# Mutating a nanobody against ribosomal-protein-serine acetyltransferase

The target was ribosomal-protein-serine acetyltransferase.

Target sequence: MTETIKVSESLELHAVAENHVKPLYQLICKNKTWLQQSLNWPQFVQSEEDTRKTVQGNVMLHQRGYAKMFMIFKEDELIGVISFNRIEPLNKTAEIGYWLDESHQGQGIISQALQALIHHYAQSGELRRFVIKCRVDNPQSNQVALRNGFILEGCLKQAEFLNDAYDDVNLYARIIDSQ

Starting nanobody, numbered sequentially along the chain: QVQLQESGGGLVAAGGSLRLSCAASGNTFGIFLMGWYRQAPGKERELVASIFADGGAYYADSVKGRFTISRDNAKNTVYLAMASLKPEDTAVYYCAAAVRAGQYFNPENPHSYQYWGQGTQVTVSS

Folding the sequences together gives this model.
Amino acid sequence: MTETIKVSESLELHAVAENHVKPLYQLICKNKTWLQQSLNWPQFVQSEEDTRKTVQGNVMLHQRGYAKMFMIFKEDELIGVISFNRIEPLNKTAEIGYWLDESHQGQGIISQALQALIHHYAQSGELRRFVIKCRVDNPQSNQVALRNGFILEGCLKQAEFLNDAYDDVNLYARIIDSQ
Amino acid sequence: QVQLQESGGGLVAAGGSLRLSCAASGNTFGIFLMGWYRQAPGKERELVASIFADGGAYYADSVKGRFTISRDNAKNTVYLAMASLKPEDTAVYYCAAAVRAGQYFNPENPHSYQYWGQGTQVTVSS
Repeated sequence: MTETIKVSESLELHAVAENHVKPLYQLICKNKTWLQQSLNWPQFVQSEEDTRKTVQGNVMLHQRGYAKMFMIFKEDELIGVISFNRIEPLNKTAEIGYWLDESHQGQGIISQALQALIHHYAQSGELRRFVIKCRVDNPQSNQVALRNGFILEGCLKQAEFLNDAYDDVNLYARIIDSQ
Repeated sequence: QVQLQESGGGLVAAGGSLRLSCAASGNTFGIFLMGWYRQAPGKERELVASIFADGGAYYADSVKGRFTISRDNAKNTVYLAMASLKPEDTAVYYCAAAVRAGQYFNPENPHSYQYWGQGTQVTVSS
């Protein structure tokens, strides 16, 4: 059973499923070089089998509520991922991650997906505190948090190792109470 | 931060048994998966077995039927019961824990785990 979250007339979020393996692998390969500039995992994607294991693992995590993974679809095209990488159920808190196909940047897609995701889980009362962590030196990611009503709560010094360096990470949060 | 402490390694004759333990301490809230990896000399670190917080277990093909992973949630401890040991099981065994899935979680990829123990040597003599 595939859970979907409507974002707009042309955008939907689809819960991770087995049929996403091939299009997700192809999208990662298309974007590998520029994703590696801000993410450490693309270098470990060597075959479609690696993506299959990731999809199957995330299906299990999604079903158990340890994490959530959604594919971002523009009409019928898979163009990115938005996820809860960590969920703390007792604190009703989730840490959000995302990435988007390079050719779809600059169209407000992540902001729309982010708003739809956080409101979906806030309306149900399942979550109320949403966290985004991003490197201090990544202005696009910081602006996504700020534009979407997240508040800077602090800076975690040298909290992320990427490309042979330790970088400072900004911690943003948004609190939404249920209706 | 999570600290992982392995114990139970040692020297054992082929056909023998060992039981490894891994105790997690510190900020253990949110550990959803713990597991065992091993690394033989000159080889890459490989998954042996892993277990979700709800008890679901996964095993590498090379150890199915001989190894059993289990957990005691009250003690934050994971166990690896190894039976019918073979010389090719000789390796340093590492405990690992995952608290964050990331956008590319894969239980067979060591980079999916955020915390690692120091390792314990298992040597199986012929």

All structures and binding outcomes here were computed, and none was measured.

## 1. Y58N and F105Y

Y58, in the nanobody's CDR2, had no stable target contact, while F105 in CDR3 lay against target G57 and L61. Together, the mutations were predicted to strengthen binding, and this mutant became the current lead.

N58 stayed clear of the target. Y105 kept the ring's packing and hydrogen-bonded to target T54, though through its backbone and not its new hydroxyl. Nanobody D54 also gained a hydrogen bond to target Y66. These bonds may have helped, but neither mutation could be credited alone.

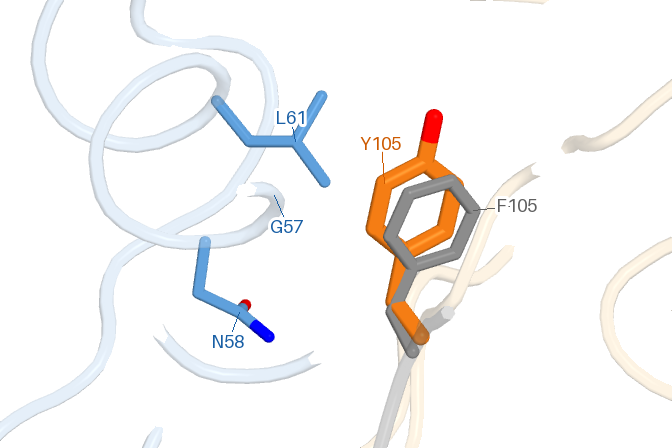
F105Y beside target G57, N58 and L61, with the old side chain gray, the new one orange and target residues blue. Dashes in these pictures mark polar contacts in a single prediction; the discussion ignores those that don't recur across predictions.

## 2. Y105F, E108D and H111R

In CDR3, Y105 rested on target G57 and L61, E108 formed a salt bridge with target K53, and H111 touched target F44. Predicted affinity fell.

D108 kept the salt bridge and R111 still met F44, but F105 no longer packed on the helix, and nanobody D54 lost a hydrogen bond to target Y66. A looser fit was a plausible cause.

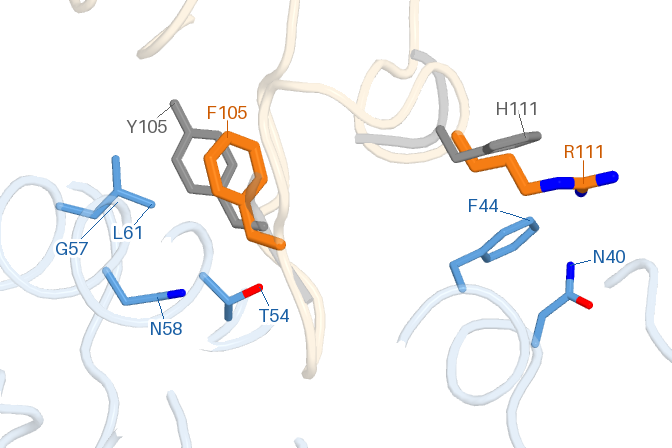
Y105F and H111R near target F44, T54, G57 and L61.

## 3. Y105F, N106Q and H111R

The same mutations at 105 and 111 came with a change to N106, which leaned on target K53. The set was predicted to be harmless but no improvement, so the current lead stayed.

Q106, one carbon longer, hydrogen-bonded to target D50 and T54, and nanobody Y104 also reached D50. F105 and R111 kept the packing at their positions. The loss of E108's salt bridge and a D54 hydrogen bond may have offset the gains.

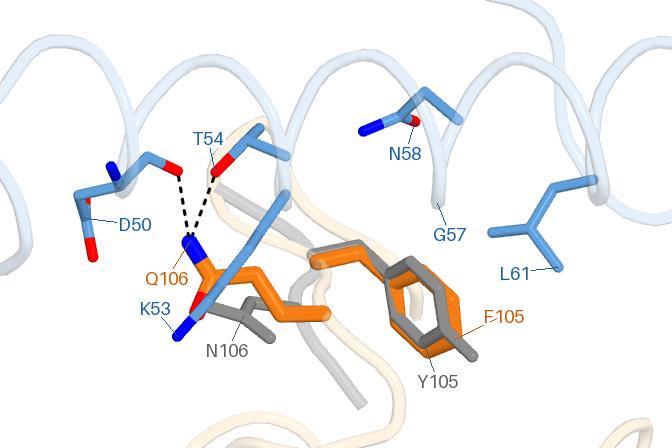
Y105F and N106Q with target D50, K53, T54 and L61.

## 4. F32L, V99R and A101T

F32 in CDR1 sat against target L61 and Y66. In CDR3, V99 grazed target N85 and R86, and A101 shared a backbone hydrogen bond with N85. The calculation strongly disfavored this mutant.

L32 touched only Y66, although T101 picked up L61 and bonded to N85's backbone. R99 put a positive charge near target R86, and nanobody R100 lost its salt bridge to target E95. Reduced aromatic packing and charge repulsion could both have contributed.

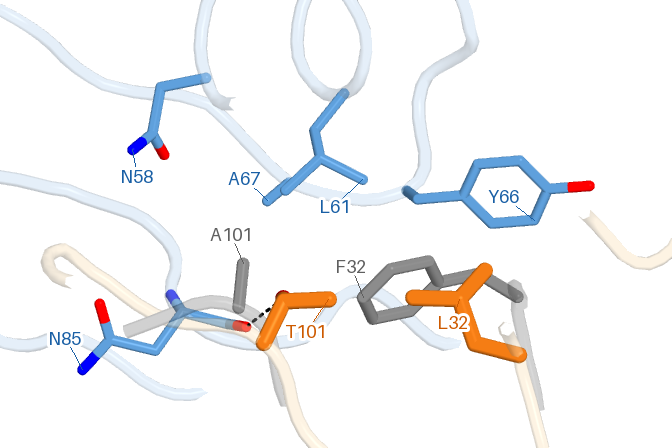
A101T and F32L among target L61, Y66 and N85.

## 5. G56R, Y104M and Y105G

G56 in CDR2 brushed target R64. Y104 packed on target W41, F44 and V45 and hydrogen-bonded to F44's backbone, while Y105 covered target G57 and L61. Predicted affinity dropped steeply.

M104 retained only W41, and G105 and R56 hardly met the target. Removing two neighboring rings probably left too much nonpolar surface uncovered.

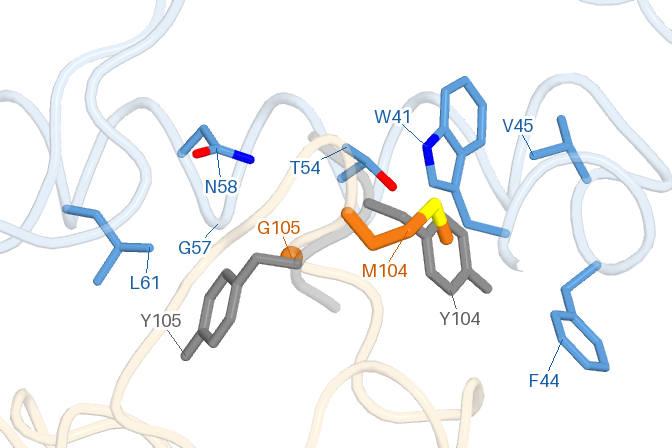
Y105G and Y104M with target W41, F44, V45 and L61.

## 6. F32Y, G102L and Y105A

F32 contacted target L61 and Y66, G102 skimmed target N58 and N85, and Y105 lay on target G57 and L61. These mutations were predicted to be very harmful.

Y32 held both contacts, and L102 gained nothing from its bulk. A105 kept the backbone bond to target T54 but lost the packing, suggesting that the ring mattered more than that bond. Weakened CDR2 contacts may have added to the cost.

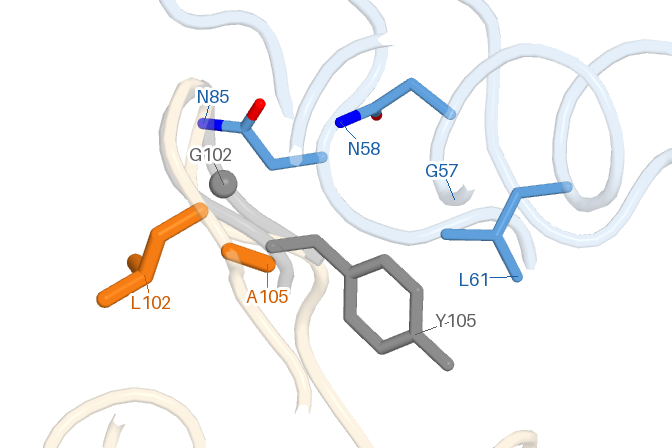
Y105A and G102L near target G57, N58, L61 and N85.

## 7. Y105F, N106Q and P107L

Y105 lay on target G57 and L61, N106 touched target K53, and P107 had no lasting contact. The calculation favored the combination, which became the current lead.

F105 preserved the packing, and Q106 again hydrogen-bonded to target D50 and T54, with nanobody Y104 joining in at D50. Nanobody E108 and H111 lost their packing. L107 made no stable contact, so the contacts did not explain the advantage over mutant 3, though removing proline may have relaxed the loop.

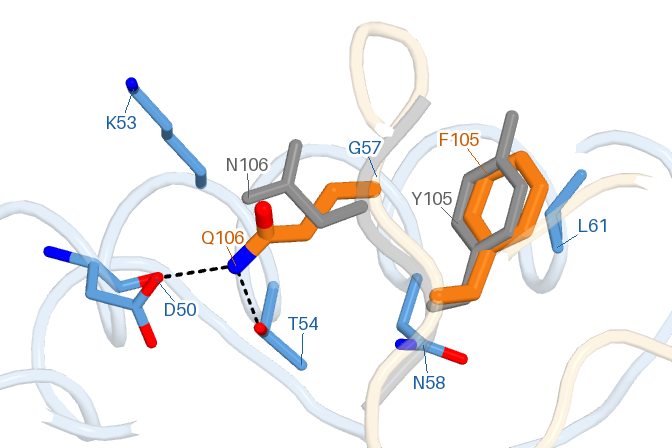
Y105F and N106Q beside target D50, K53, T54 and G57.

## 8. F32D, D54W and F105T

F32 and F105 both packed on target L61, while D54 in CDR2 formed a salt bridge with target R64 and hydrogen bonds with target Y66. The mutant was predicted to weaken binding severely.

No reliable binding pose emerged, so new contacts could not be assigned. Losing two rings and a charge pair at once was probably too much.

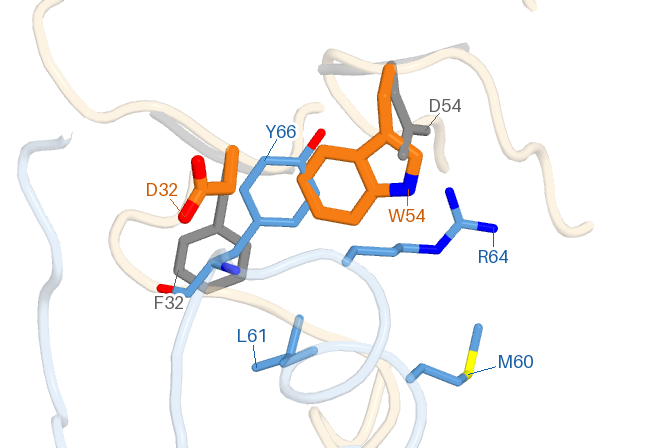
D54W and F32D, overlaid on the earlier design's pose, with target M60, L61, R64 and Y66.

## 9. A98V, E108D and H111R

In the current lead, none of these three CDR3 residues held a stable target contact. Predicted affinity rose, and all three mutations were carried forward.

D108 formed a salt bridge with target K53 and R111 packed on target F44, while V98 stayed off the target. Restoring those two contacts was the likely benefit. The same pair had appeared in the disfavored mutant 2, so its value may have depended on the surrounding loop.

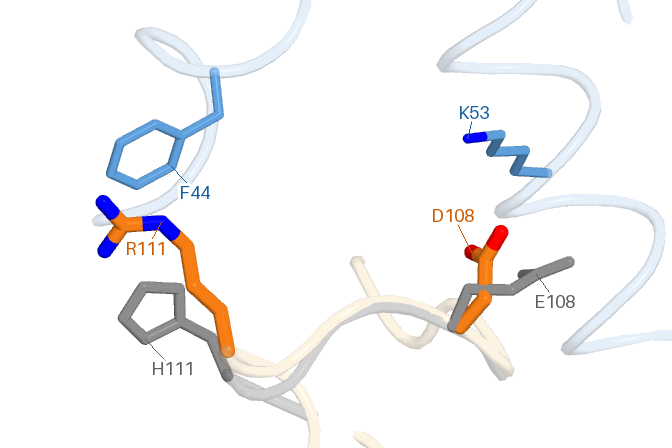
E108D and H111R with target F44 and K53.

## 10. V99Y and F105Y

V99 made only glancing contact with target R86, and F105 covered target G57 and L61. The pair was predicted to be harmful.

Y99 packed on R86 and Y105 kept the helix contacts, but nanobody Y104 lost its hydrogen bonds to target D50 and the F44 backbone. The added bulk may have nudged CDR3 out of position.

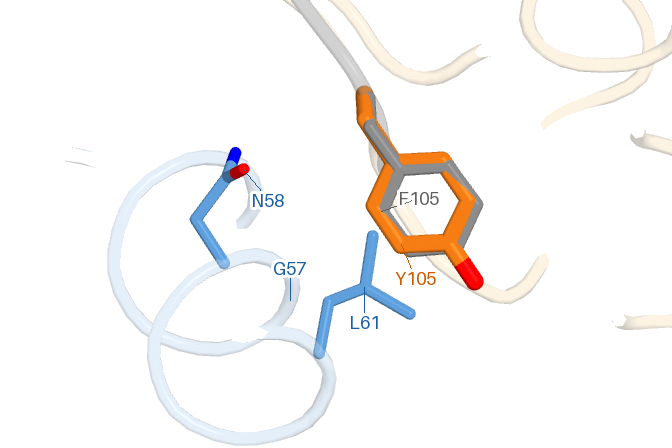
F105Y next to target G57, N58 and L61.

## 11. F32V, G56S and L107R

F32 met target L61 and Y66, G56 was just within reach of target R64, and L107 now rested on target M60. Predicted binding weakened.

V32 lost L61, R107 scarcely touched M60, and S56 added nothing. Nanobody D54 and Y104 each lost a hydrogen bond as well. Poorer coverage of the hydrophobic M60 and L61 was a reasonable explanation.

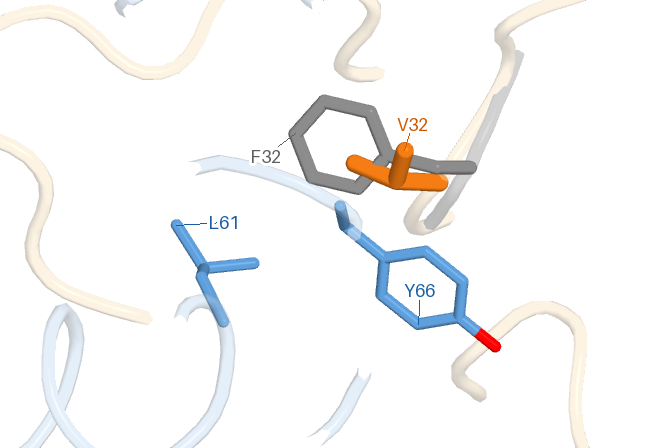
F32V beside target L61 and Y66.

## 12. D54Y, R100A and Y104S

D54 paired with target R64, and R100 with target E95. Y104 spanned target W41, F44, V45 and D50. The calculation disfavored this mutant by a wide margin.

Both salt bridges vanished. Y54 still contacted target Y66, but A100 was left almost without partners and S104 kept only W41. Any of the three losses could have been costly.

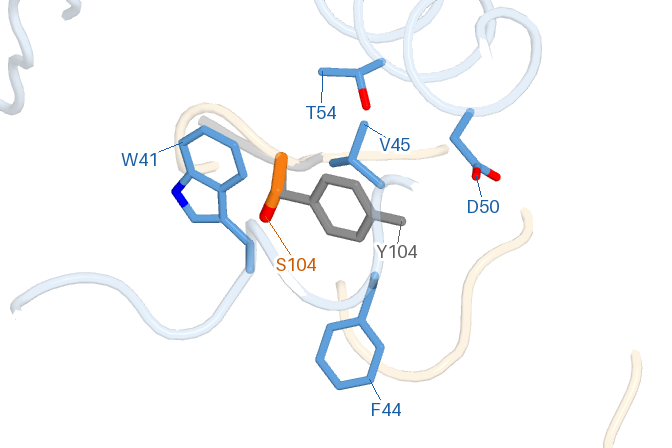
Y104S with target W41, F44, V45 and D50.

## 13. F52D and Q103Y

F52 in CDR2 packed on target M60, L61, R64 and Y66. Q103 in CDR3 reached the target's strands, touching M69 and V81 and hydrogen-bonding to S83 and the G97 backbone. The calculation disfavored the pair.

D52 gained a salt bridge to R64 and a hydrogen bond to Y66 but gave up M60 and L61. Y103 packed on target L39, W41 and G97 without glutamine's hydrogen bonds. The new interactions apparently did not repay the old ones.

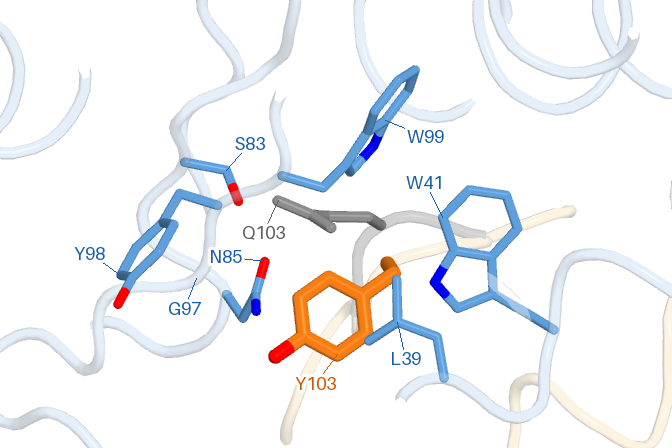
Q103Y among target L39, W41, S83 and G97.

## 14. F32Y and F52L

These two phenylalanines shared target L61 and Y66, and F52 also touched target M60 and R64. Changing both lowered predicted affinity.

Y32 kept its contacts, but L52 no longer reached L61. Farther away, nanobody Y104 and Q106 each lost a hydrogen bond to target D50. The smaller side chain at 52 may have been at fault, though the hydroxyl at 32 could not be cleared.

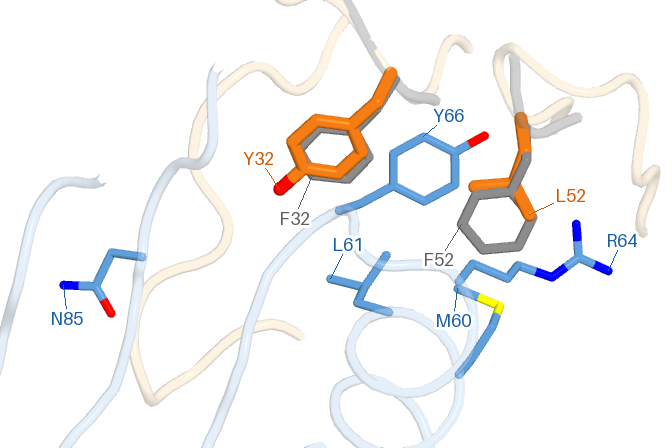
F52L and F32Y with target M60, L61, R64 and Y66.

## 15. F32M, Q103F and D108P

F32 lay on target L61 and Y66, Q103 hydrogen-bonded to target S83 and G97, and D108 paired with target K53. A large fall in predicted affinity followed.

M32 kept its partners and P108 lost the salt bridge. F103 found a broad hydrophobic site including target L24, I28, W41 and W99, but the pose shifted and nanobody D54 and Y104 each lost a hydrogen bond. Filling that site may have come at the expense of the wider fit.

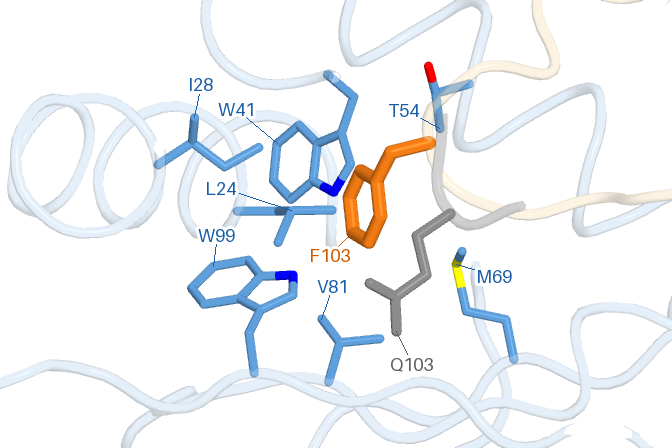
Q103F among target L24, I28, W41, M69, V81 and W99.

## 16. F29P and R111L

F29 in CDR1 touched target E88 and L90, and R111 packed on target F44. Predicted affinity was essentially unchanged, and the current lead was retained.

P29 had no stable contact, while L111 still met F44. This suggested that the F29 patch contributed little and that position 111 did not need a charge.

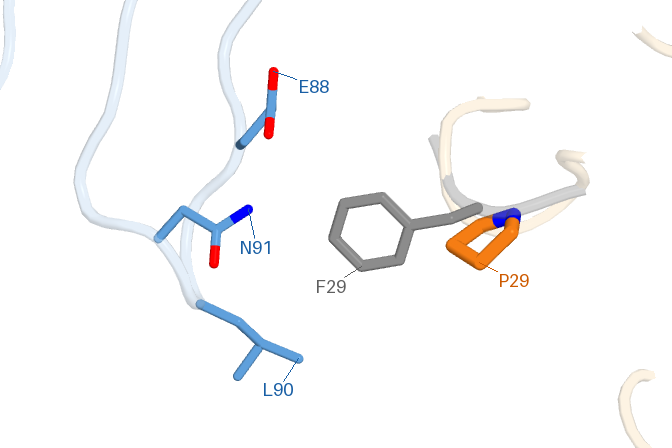
F29P near target E88, L90 and N91.

## 17. D54Y and F105N

D54 held target R64 and Y66, and F105 covered target G57 and L61. The two mutations were predicted to weaken binding greatly.

The pose moved. Y54 packed on target Y66, E88 and P89 without a salt bridge, and N105 hydrogen-bonded to target N58 while still touching L61. Nanobody A101 and Q103 lost their bonds to the target's strand backbone, suggesting that the original residues had helped hold CDR3 in register.

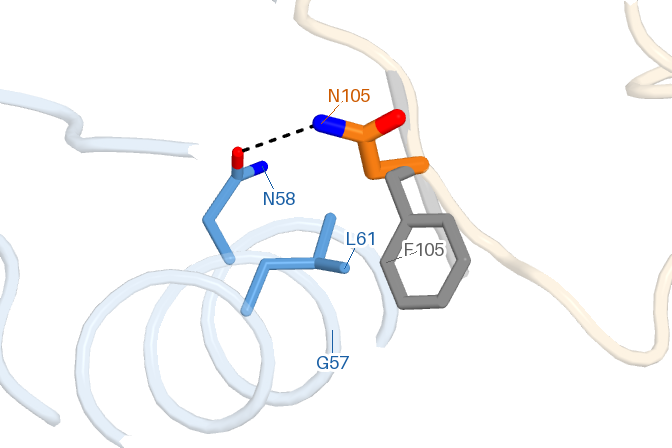
F105N beside target G57, N58 and L61.

## 18. F29I, A53G and R111Y

F29 contacted target E88 and L90, A53 in CDR2 touched target Y66, and R111 rested on target F44. The calculation found these mutations roughly neutral, and they were not kept.

I29 lost its contacts and G53 nearly did, while Y111 packed on target W41 as well as F44. That extra packing may have balanced the losses, which included one hydrogen bond each from nanobody D54 and Y104.

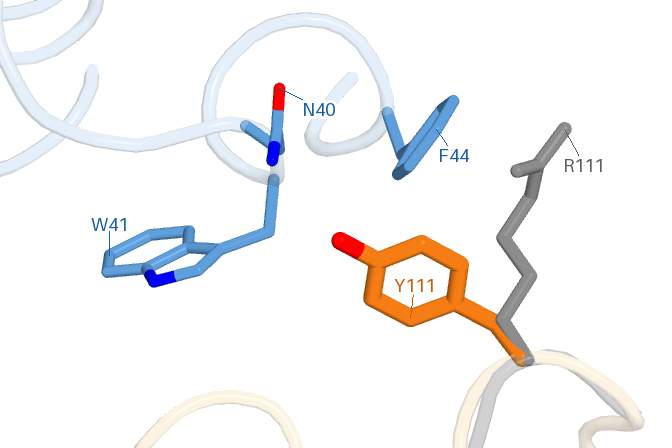
R111Y with target N40, W41 and F44.

## What this target wants from a binder

The best design was mutant 9, carrying Y58N, A98V, N106Q, P107L, E108D and H111R, with position 105 back at phenylalanine. Its modelled interface was confident, and its predicted binding was far stronger than the starting nanobody's.

Final sequence: QVQLQESGGGLVAAGGSLRLSCAASGNTFGIFLMGWYRQAPGKERELVASIFADGGANYADSVKGRFTISRDNAKNTVYLAMASLKPEDTAVYYCAAVVRAGQYFQLDNPRSYQYWGQGTQVTVSS

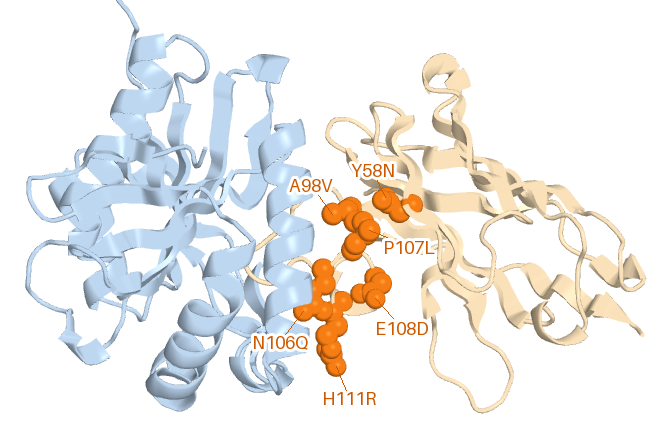
The whole final complex, with the target pale blue, the nanobody pale orange and side chains that differ from the start as orange spheres.

Every mutant combined changes, so the lessons for single positions are inferences. The predictions favored aromatic cover for the target's nonpolar patches: nanobody F32, F52 and F105 around target L61, and nanobody Y104 on target W41, F44 and V45. Position 105 carried either phenylalanine or tyrosine in a lead, whereas every mutant lacking a ring there was strongly disfavored.

Around that packing, the calculation favored matched charges, with nanobody D54, R100 and D108 facing target R64, E95 and K53, respectively. It also favored glutamine at 103 for target S83 and G97, glutamine at 106 for target D50 and T54, and the backbone bond from nanobody A101 to target N85. Leucine at 107 suited target M60. Position 29 appeared tolerant, and arginine, leucine and tyrosine at 111 all packed on target F44.

The predictions argued against shrinking the central rings, putting an aromatic residue at 54 or 103, or enlarging position 99. New local contacts were rarely favored when they came with the loss of established hydrogen bonds and salt bridges.